# Side-chain replacements in a minibinder for tRNA-specific adenosine deaminase

The target was tRNA-specific adenosine deaminase from Piscirickettsiaceae.

Target sequence: MAKIEQSLEQAHYWLQMAVDLSVKAVTQDRGGPFGAVLVCNNEWVASGQNQVLELNDPTAHAEMQAIRAASQKLARFDLSDCVLYSSCQPCPMCLSAIYWARIPRLVYANSSEQVQAIGFDDAWIAENLGKSLALQPIQSQRIPLETATEALQLWQQKTPKRQY

Starting binder: HPPPNNEPLSEEDQAKLKEYVAKGDMGLGRLNLRLLEQRNFLGAQQIVDYLVENGNPDADAYEVMLERAKRQ

This is the structural model for those sequences.
């Protein structure tokens, strides 16, 4: 992961913006109390707020919305020149999204314990993600299909391709 | 802190605002930053108002940036 340098003053500025957005998410009835900001090459690119309630989208976390908006504005999926500022420690879904986006640096204010204390408890998710699929509370079944490999073979043979 | 240097958005900047919003262009953030650096809070408020009127998802971000600049 690339290391991106920033001053403490800049980090406080952008983190406070994420915090202010988290307040607006609540007061504007968008969703839970979460805000996020993406800064790339020291330039503000995108922000996000929790919009789970506003959009009826259980994945519309502040970090997810910021990543999606930044990728669209920059017309790329590689955000390796960015720092993500989040009002709260990201849940496992958002942390995975940060990895997929190749974002090398995360700054956050509230801990997962503070978030848990107000009813947003992702500890159950985090605990279960460490188990094999067969041991998940989610009932799963594998059904082998001979044709299911076709897309994998096409991808493997594709030339040129943009690997991610 | 210095007094505001309030000017309405020029016709050119109003046209740019509409274009940047329609395309999702990074130019909007740069226009806003220039206005805030100049302490042109009237122009920056016009950006916020346009975004709110159009239901743009960045409206809250631009409002936060404007309010913070006013406090400096």
């Amino acid at each position: 992961m690339a290391k991106i340098e920033q001053s403490l003053e800049q980090a406080h500025y952008w983190l406070q913006m994420a915090v202010d957005l988290s307040v607006k998410a609540v007061t504007q009835d968008r969703g839970g109390p979460f805000g996020a900001v993406l800064v790339c090459n020291n330039e503000w690119v995108a922000s996000g707020q929790n919009q789970v309630l506003e959009l009826n989208d259980p994945t519309a976390h502040a970090e997810m919305q910021a990543i999606r908006a930044a990728s669209q504005k920059l017309a790329r999926f590689d955000l390796s020149d960015c720092v993500l500022y989040s009002s709260c420690q990201p849940c496992p879904m958002c942390l995975s999204a940060i990895y997929w986006a190749r974002i090398p640096r995360l700054v956050y204010a509230n801990s997962s314990e503070q978030v848990q204390a107000i009813g947003f408890d992702d500890a159950w998710i985090a605990e279960n993600l460490g188990k094999s699929l067969a041991l998940q509370p989610i009932q799963s079944q594998r059904i082998p299909l001979e044709t299911a490999t076709e897309a994998l073979q096409l991808w493997q043979q594709k030339t040129p391709k943009r690997q991610y | 802190h210095p007094p505001p240097n309030n000017e309405p958005l020029s016709e050119e900047d109003q046209a740019k605002l509409k274009e940047y919003v329609a395309k999702g262009d990074m130019g909007l953030g740069r226009l806003n930053l220039r206005l805030l650096e100049q302490r042109n809070f009237l122009g920056a408020q016009q950006i916020v108002d346009y975004l709110v009127e159009n239901g743009n998802p960045d409206a809250d971000a631009y409002e936060v940036m404007l309010e913070r600049a006013k406090r400096q």

Every structure described here, and every gain, loss or tie, was computed rather than measured.

## Gln46 to Glu

The first design put a negative charge at binder position 46, in helix 3, where Gln had no lasting contact with the target. It scored about level with the starting binder, which remained the current lead. Glu made no steady contact either, so the new charge probably had little to act on.

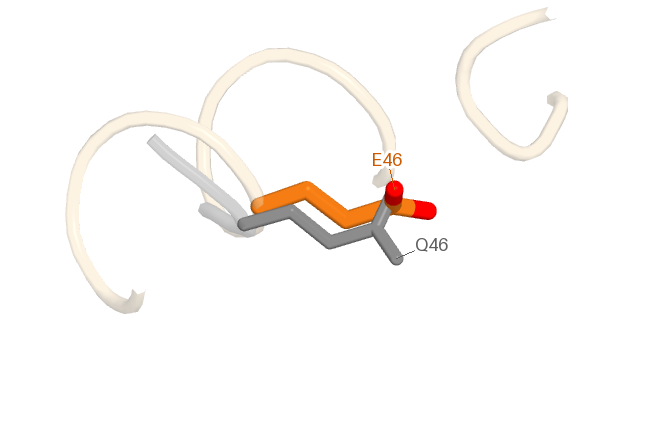
Gln46 to Glu, with the old side chain in gray and the new in orange; target residues, blue in the close-ups, are too distant to appear here. Only one of the repeated predictions is pictured each time, with dashes for its possible hydrogen bonds; the discussion ignores those that don't recur across predictions.

## Gly24 to Asn

Binder Gly24, in a loop, only grazed target Lys73. Its replacement with Asn was predicted to strengthen binding, and this design became the current lead. Asn24 rested against Lys73, suggesting that a side chain here could reach a surface that glycine left mostly uncovered.

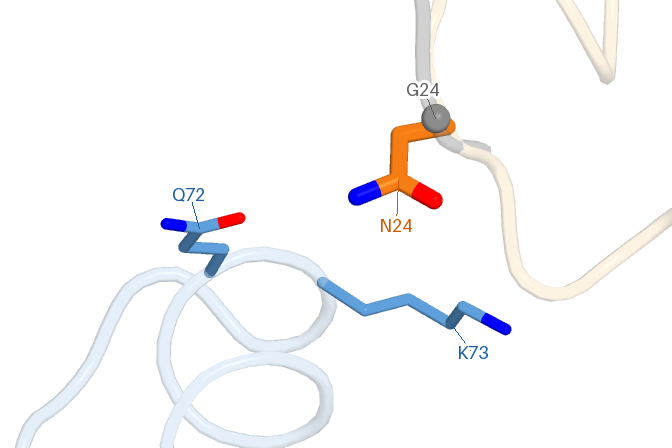
Gly24 to Asn, with target Gln72 and Lys73.

## Glu63 to Tyr

In the binder's helix 4, Glu63 lay against target Lys24 and formed a salt bridge with it. The calculation was indifferent to Tyr here, and Glu stayed.

Tyr kept the packing but could not form the bridge. Meanwhile, binder Asp60 paired with target Lys24, and binder Ala61 settled against target Trp44. These additions may have offset the loss.

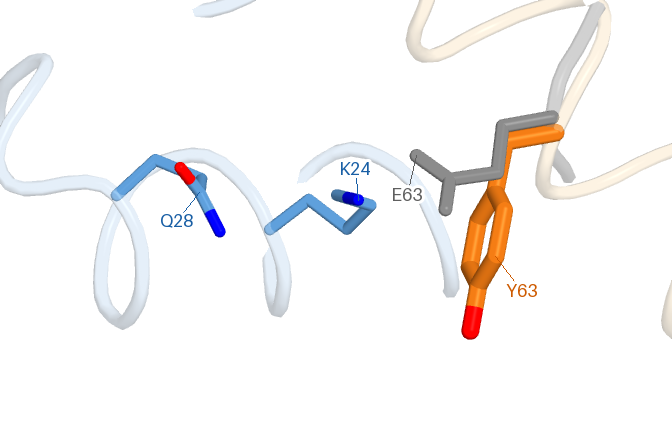
Glu63 to Tyr, with target Lys24 and Gln28.

## Asp58 to His

Binder Asp58, also in helix 4, touched target Trp44 and made a salt bridge with target Lys73. With His in its place, the design scored much like the current lead and was set aside.

His only brushed target Ala69. Binder Val64 also lost its contact with target Met17, as did binder Arg68 with target Tyr13. In possible compensation, binder Ala61 met target Trp44 and binder Glu67 formed a salt bridge with target Lys24.

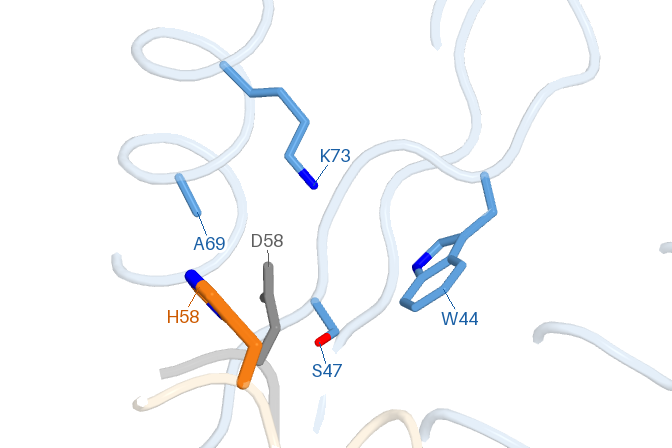
Asp58 to His, shown with target Trp44, Ser47, Ala69 and Lys73.

## Tyr62 to Thr

This replacement exchanged an aromatic ring on helix 4, which leaned on target Trp44, for a much smaller side chain. Predicted binding hardly moved, and the current lead kept Tyr. Thr still reached Trp44, and binder Ala61 joined it there, so the full ring appeared unnecessary for covering that patch.

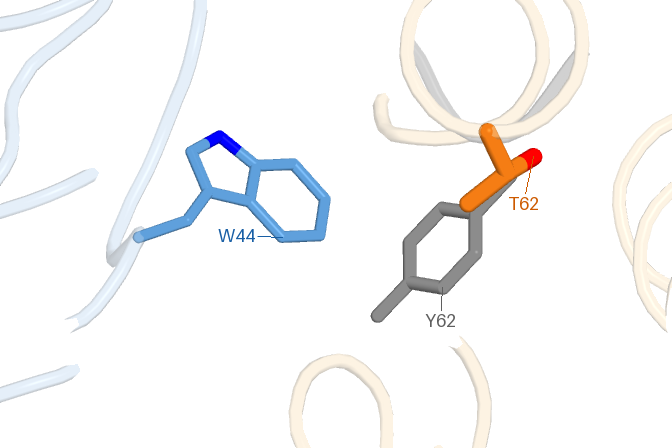
Tyr62 to Thr, beside target Trp44.

## Asn24 to Asp

The binder's loop residue Asn24, resting on target Lys73, was changed to its negatively charged counterpart. The result was a near tie, and Asn was retained.

Asp preserved the packing and added a salt bridge with Lys73. Charged groups give up favorable interactions with water when they pair, which may explain why the bridge brought no clear benefit.

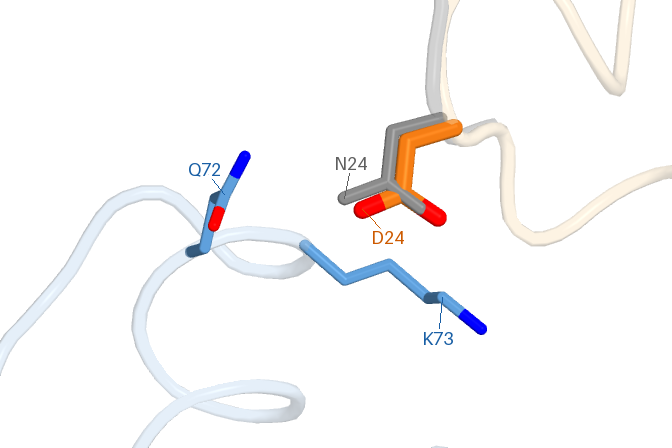
Asn24 to Asp, with target Gln72 and Lys73.

## Arg68 to Lys

On binder helix 4, Arg68 packed against target Tyr13 and Gln16 and formed a salt bridge with target Asp20. Lys, which keeps the positive charge, was neither favored nor disfavored, and the current lead stood.

Only the Tyr13 contact survived. Losing the other two at no evident cost suggested that arginine's charged tip contributed little overall.

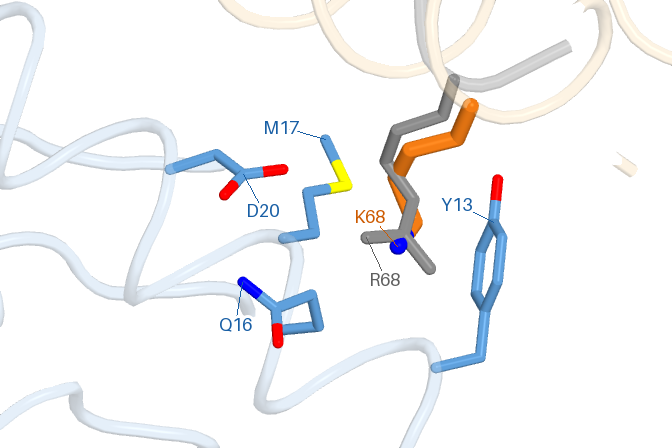
Arg68 to Lys, with target Tyr13, Gln16, Met17 and Asp20.

## Arg68 to Ile

The next design replaced the same Arg, with its contacts to target Tyr13, Gln16 and Asp20, with a branched hydrophobic residue. It scored above the current lead and took its place, carrying Asn24 along.

Ile68 packed against target Tyr13 and Gln16 and also reached Met17. Binder Arg71 took over the salt bridge with target Asp20, while binder Glu67 gained one with target Lys24. A nonpolar side chain plausibly suited the Tyr13 ring and Met17 better than either Arg or Lys, though the rearranged charge pairs may have helped too.

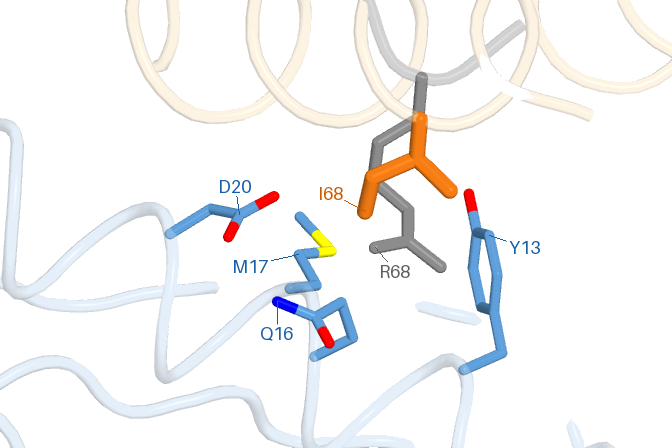
Arg68 to Ile, among target Tyr13, Gln16, Met17 and Asp20.

## Gly29 to Ser

Gly29, in the binder's helix 2, made only glancing contact with target Trp44. A Ser here left predicted binding essentially unchanged and was not adopted.

Ser lay against Trp44 and hydrogen-bonded to its backbone. However, target Lys24 lost both its packing with binder Glu63 and its salt bridge with binder Glu67, so the local gain may have been cancelled elsewhere.

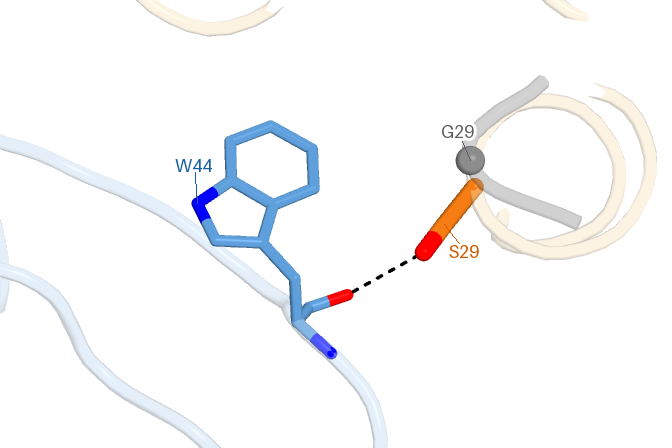
Gly29 to Ser, beside target Trp44.

## Ala61 to Ser

Binder Ala61, in helix 4, lightly touched target Met17, Leu21, Trp44 and Ser47. Changing it to Ser added a hydroxyl group. The design scored on a par with the current lead, which kept Ala.

Ser packed against target Trp44 and hydrogen-bonded to target Ser47, while the bridge from binder Glu67 to target Lys24 disappeared. There seemed to be room for a small polar group with a partner, but no net reward.

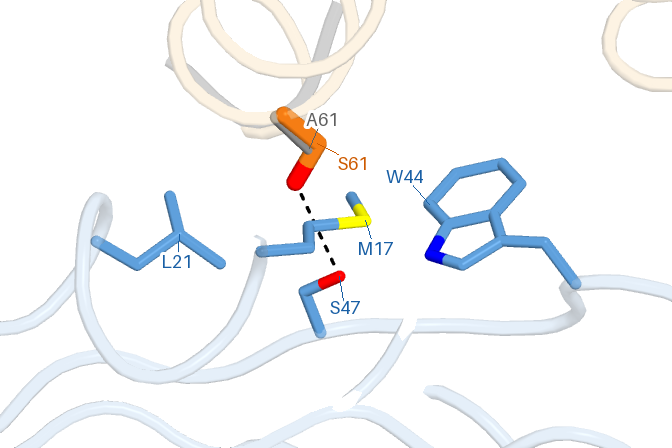
Ala61 to Ser, among target Met17, Leu21, Trp44 and Ser47.

## Asn24 to Asp, alongside Ile68

Binder Asn24, still resting on target Lys73, was again replaced with Asp, now in a binder carrying Ile68. The calculation disfavored this design, and Asn stayed.

Asp only skimmed target Gln72 and Lys73, without the salt bridge it had made before. The looser contact could account for the decline, although the contacts did not explain why the same replacement behaved differently in the two backgrounds.

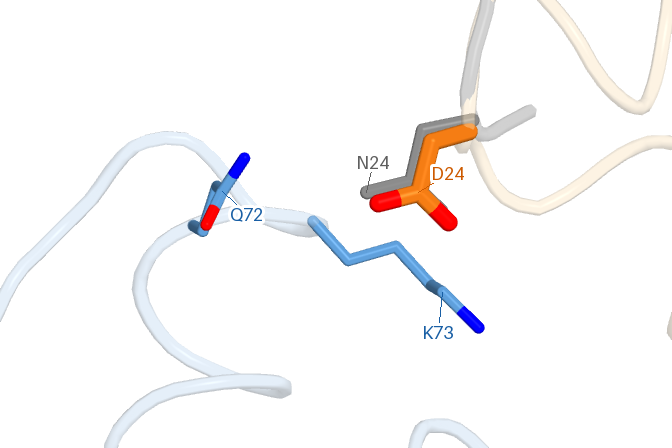
Asn24 to Asp in the Ile68 binder, with target Gln72 and Lys73.

## Glu11 to Ala

Binder Glu11 sat in helix 1 and had no persistent partner on the target. Trimming it to Ala made no appreciable difference to the prediction, and the replacement was dropped. Ala was similarly uninvolved, as expected for a position outside the interface.

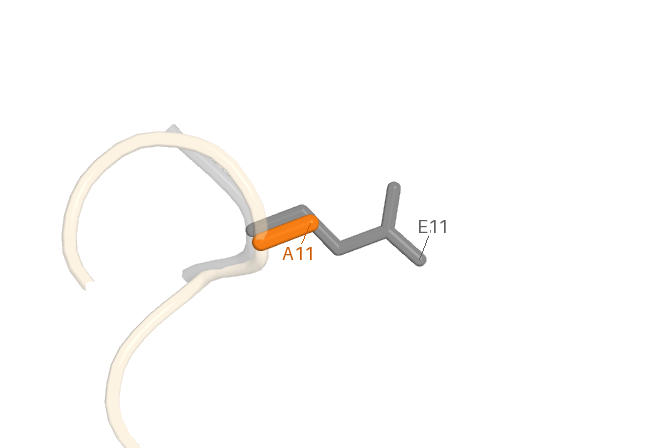
Glu11 to Ala, with no target residue near enough to show.

## Ala61 to Glu

This design put a longer, charged side chain where binder Ala61 had lightly touched target Met17, Leu21, Trp44 and Ser47. It scored far below the current lead and was discarded.

Glu pressed against all of those residues, and binder Met65 gained packing and a backbone hydrogen bond with target Tyr13. But binder Asp58 lost its bridge to target Lys73, and binder Glu63 and Val64 lost their packing on target Lys24 and Leu21, respectively. Since Ser had been tolerated, the likely problem was forcing bulk and charge into a tight, largely hydrophobic space.

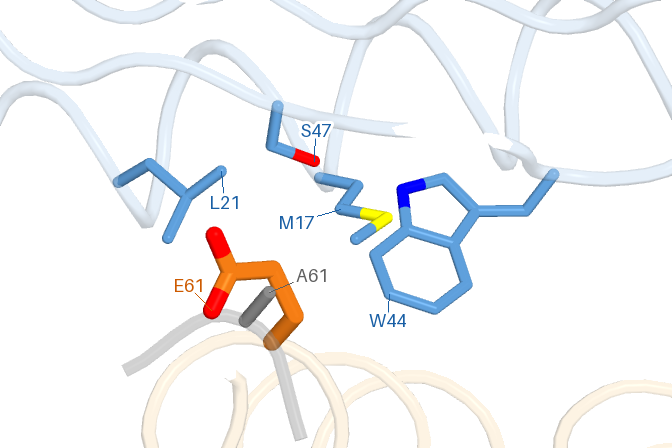
Ala61 to Glu, among target Met17, Leu21, Trp44 and Ser47.

## Asp60 to Glu

Binder Asp60, in helix 4, lay against target Lys24 and Gln49, hydrogen-bonded to Gln49 and formed a salt bridge with target Arg30. Glu offered the same charge on a chain one carbon longer. It was predicted to weaken binding, so Asp remained.

Glu held on to target Lys24 and Arg30 but left Gln49, hydrogen-bonding to target Gln28 instead. Binder Met65 gained contacts with target Tyr13 and Trp14, while binder Asn24, Met26 and Glu63 lost their packing on target Lys73, Glu43 and Lys24, respectively. The extra length may have shifted how the whole binder sat.

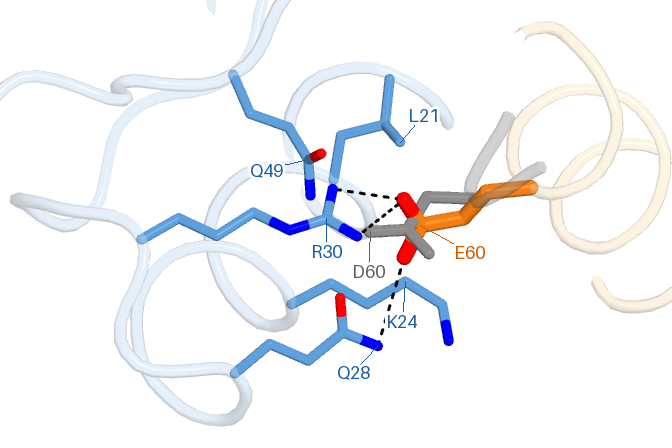
Asp60 to Glu, with target Leu21, Lys24, Gln28, Arg30 and Gln49.

## Asn24 to Gly

Restoring the binder loop's original Gly removed the side chain that rested on target Lys73. The design scored below the current lead, which kept Asn. Gly had no stable contact with the target, supporting the idea that Asn's packing still mattered with Ile68 present.

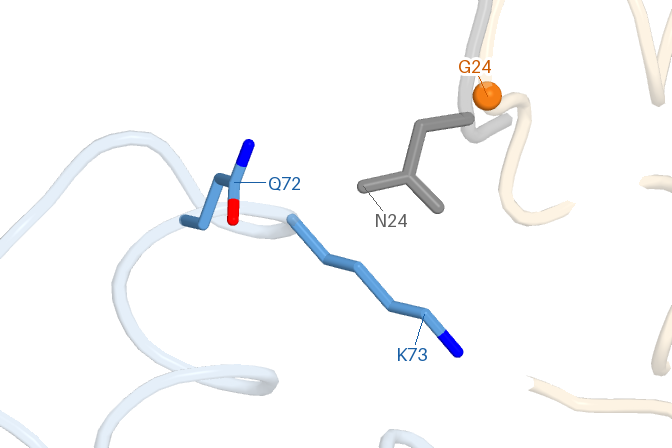
Asn24 to Gly, with target Gln72 and Lys73.

## His1 to Arg

His1, in the loop at the binder's N-terminus, made no regular contact with the target. The calculation showed no real preference between it and Arg, so His stayed. Arg found no steady partner either, probably because this end lay too far from the interface.

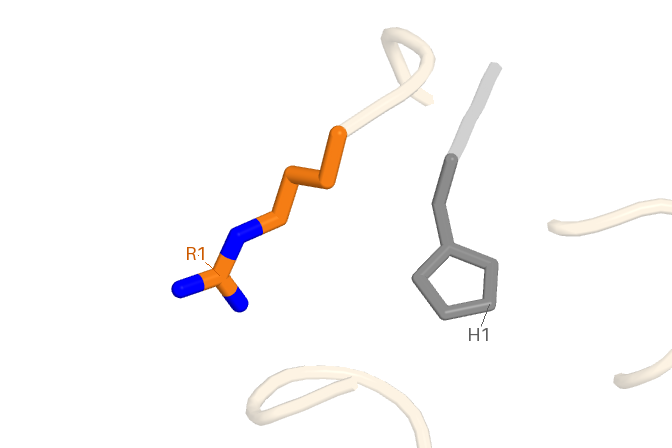
His1 to Arg, with no target residue close enough to draw.

## Glu67 to Leu

Binder Glu67, on helix 4, formed a salt bridge with target Lys24 before its replacement with nonpolar Leu. The two designs scored about equally, and Glu was kept. Leu made no lasting target contact, so the bridge appeared dispensable, perhaps because binder Glu63 could pair with the same lysine.

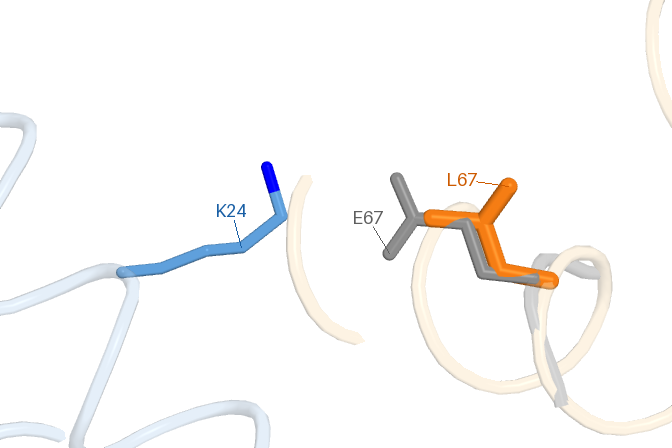
Glu67 to Leu, with target Lys24.

## Met65 to Leu

Binder Met65, in helix 4, nestled against target Met17 and Trp44. Swapping it for Leu had a neutral effect on predicted binding, leaving the current lead in place. Leu kept both contacts and added target Tyr13, suggesting that either hydrophobic side chain could cover this surface.

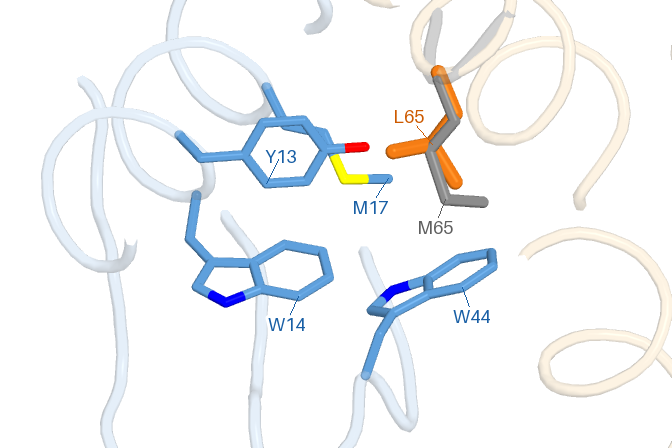
Met65 to Leu, with target Tyr13, Trp14, Met17 and Trp44.

## The resulting binder and what the target wants

The best design overall carried two replacements, Gly24 to Asn and Arg68 to Ile. It scored far above the starting binder, and its interface was predicted with confidence.

Final binder: HPPPNNEPLSEEDQAKLKEYVAKNDMGLGRLNLRLLEQRNFLGAQQIVDYLVENGNPDADAYEVMLEIAKRQ

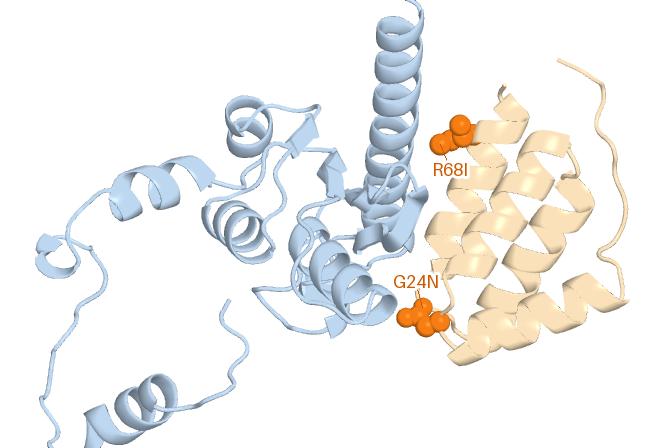
The final complex, with the target in pale blue, the binder in pale orange, and the side chains from Gly24 to Asn and Arg68 to Ile as orange spheres.

Binder helix 4 carried most of the modelled interface. The predictions favored hydrophobic Ile over Arg at position 68, against target Tyr13, Gln16 and Met17, whereas Lys brought no gain. Binder Val64 covered target Met17, Asp20, Leu21 and Lys24. Against target Trp44, the binder could use Met or Leu at 65 and Tyr or Thr at 62.

Among the binder's polar positions, the calculation favored short, acidic Asp at 60, reaching target Arg30 and Gln49, and neutral Asn at 24, against target Lys73. The salt bridges from binder Asp58, Glu63 and Glu67 could each be given up individually with little predicted effect. Binder Met26 covered target Glu43, Val45, Lys73 and Leu74, while binder Arg30 and Arg71 paired with target Glu43 and Asp20, respectively. Like Val64, these three were never varied, so their preferences remained untested.

Above all, the predictions favored keeping binder position 61 small and uncharged, as Ala or Ser, and avoiding Glu there. They also argued against lengthening Asp60, and against Gly at 24 or, with Ile68 present, Asp at 24.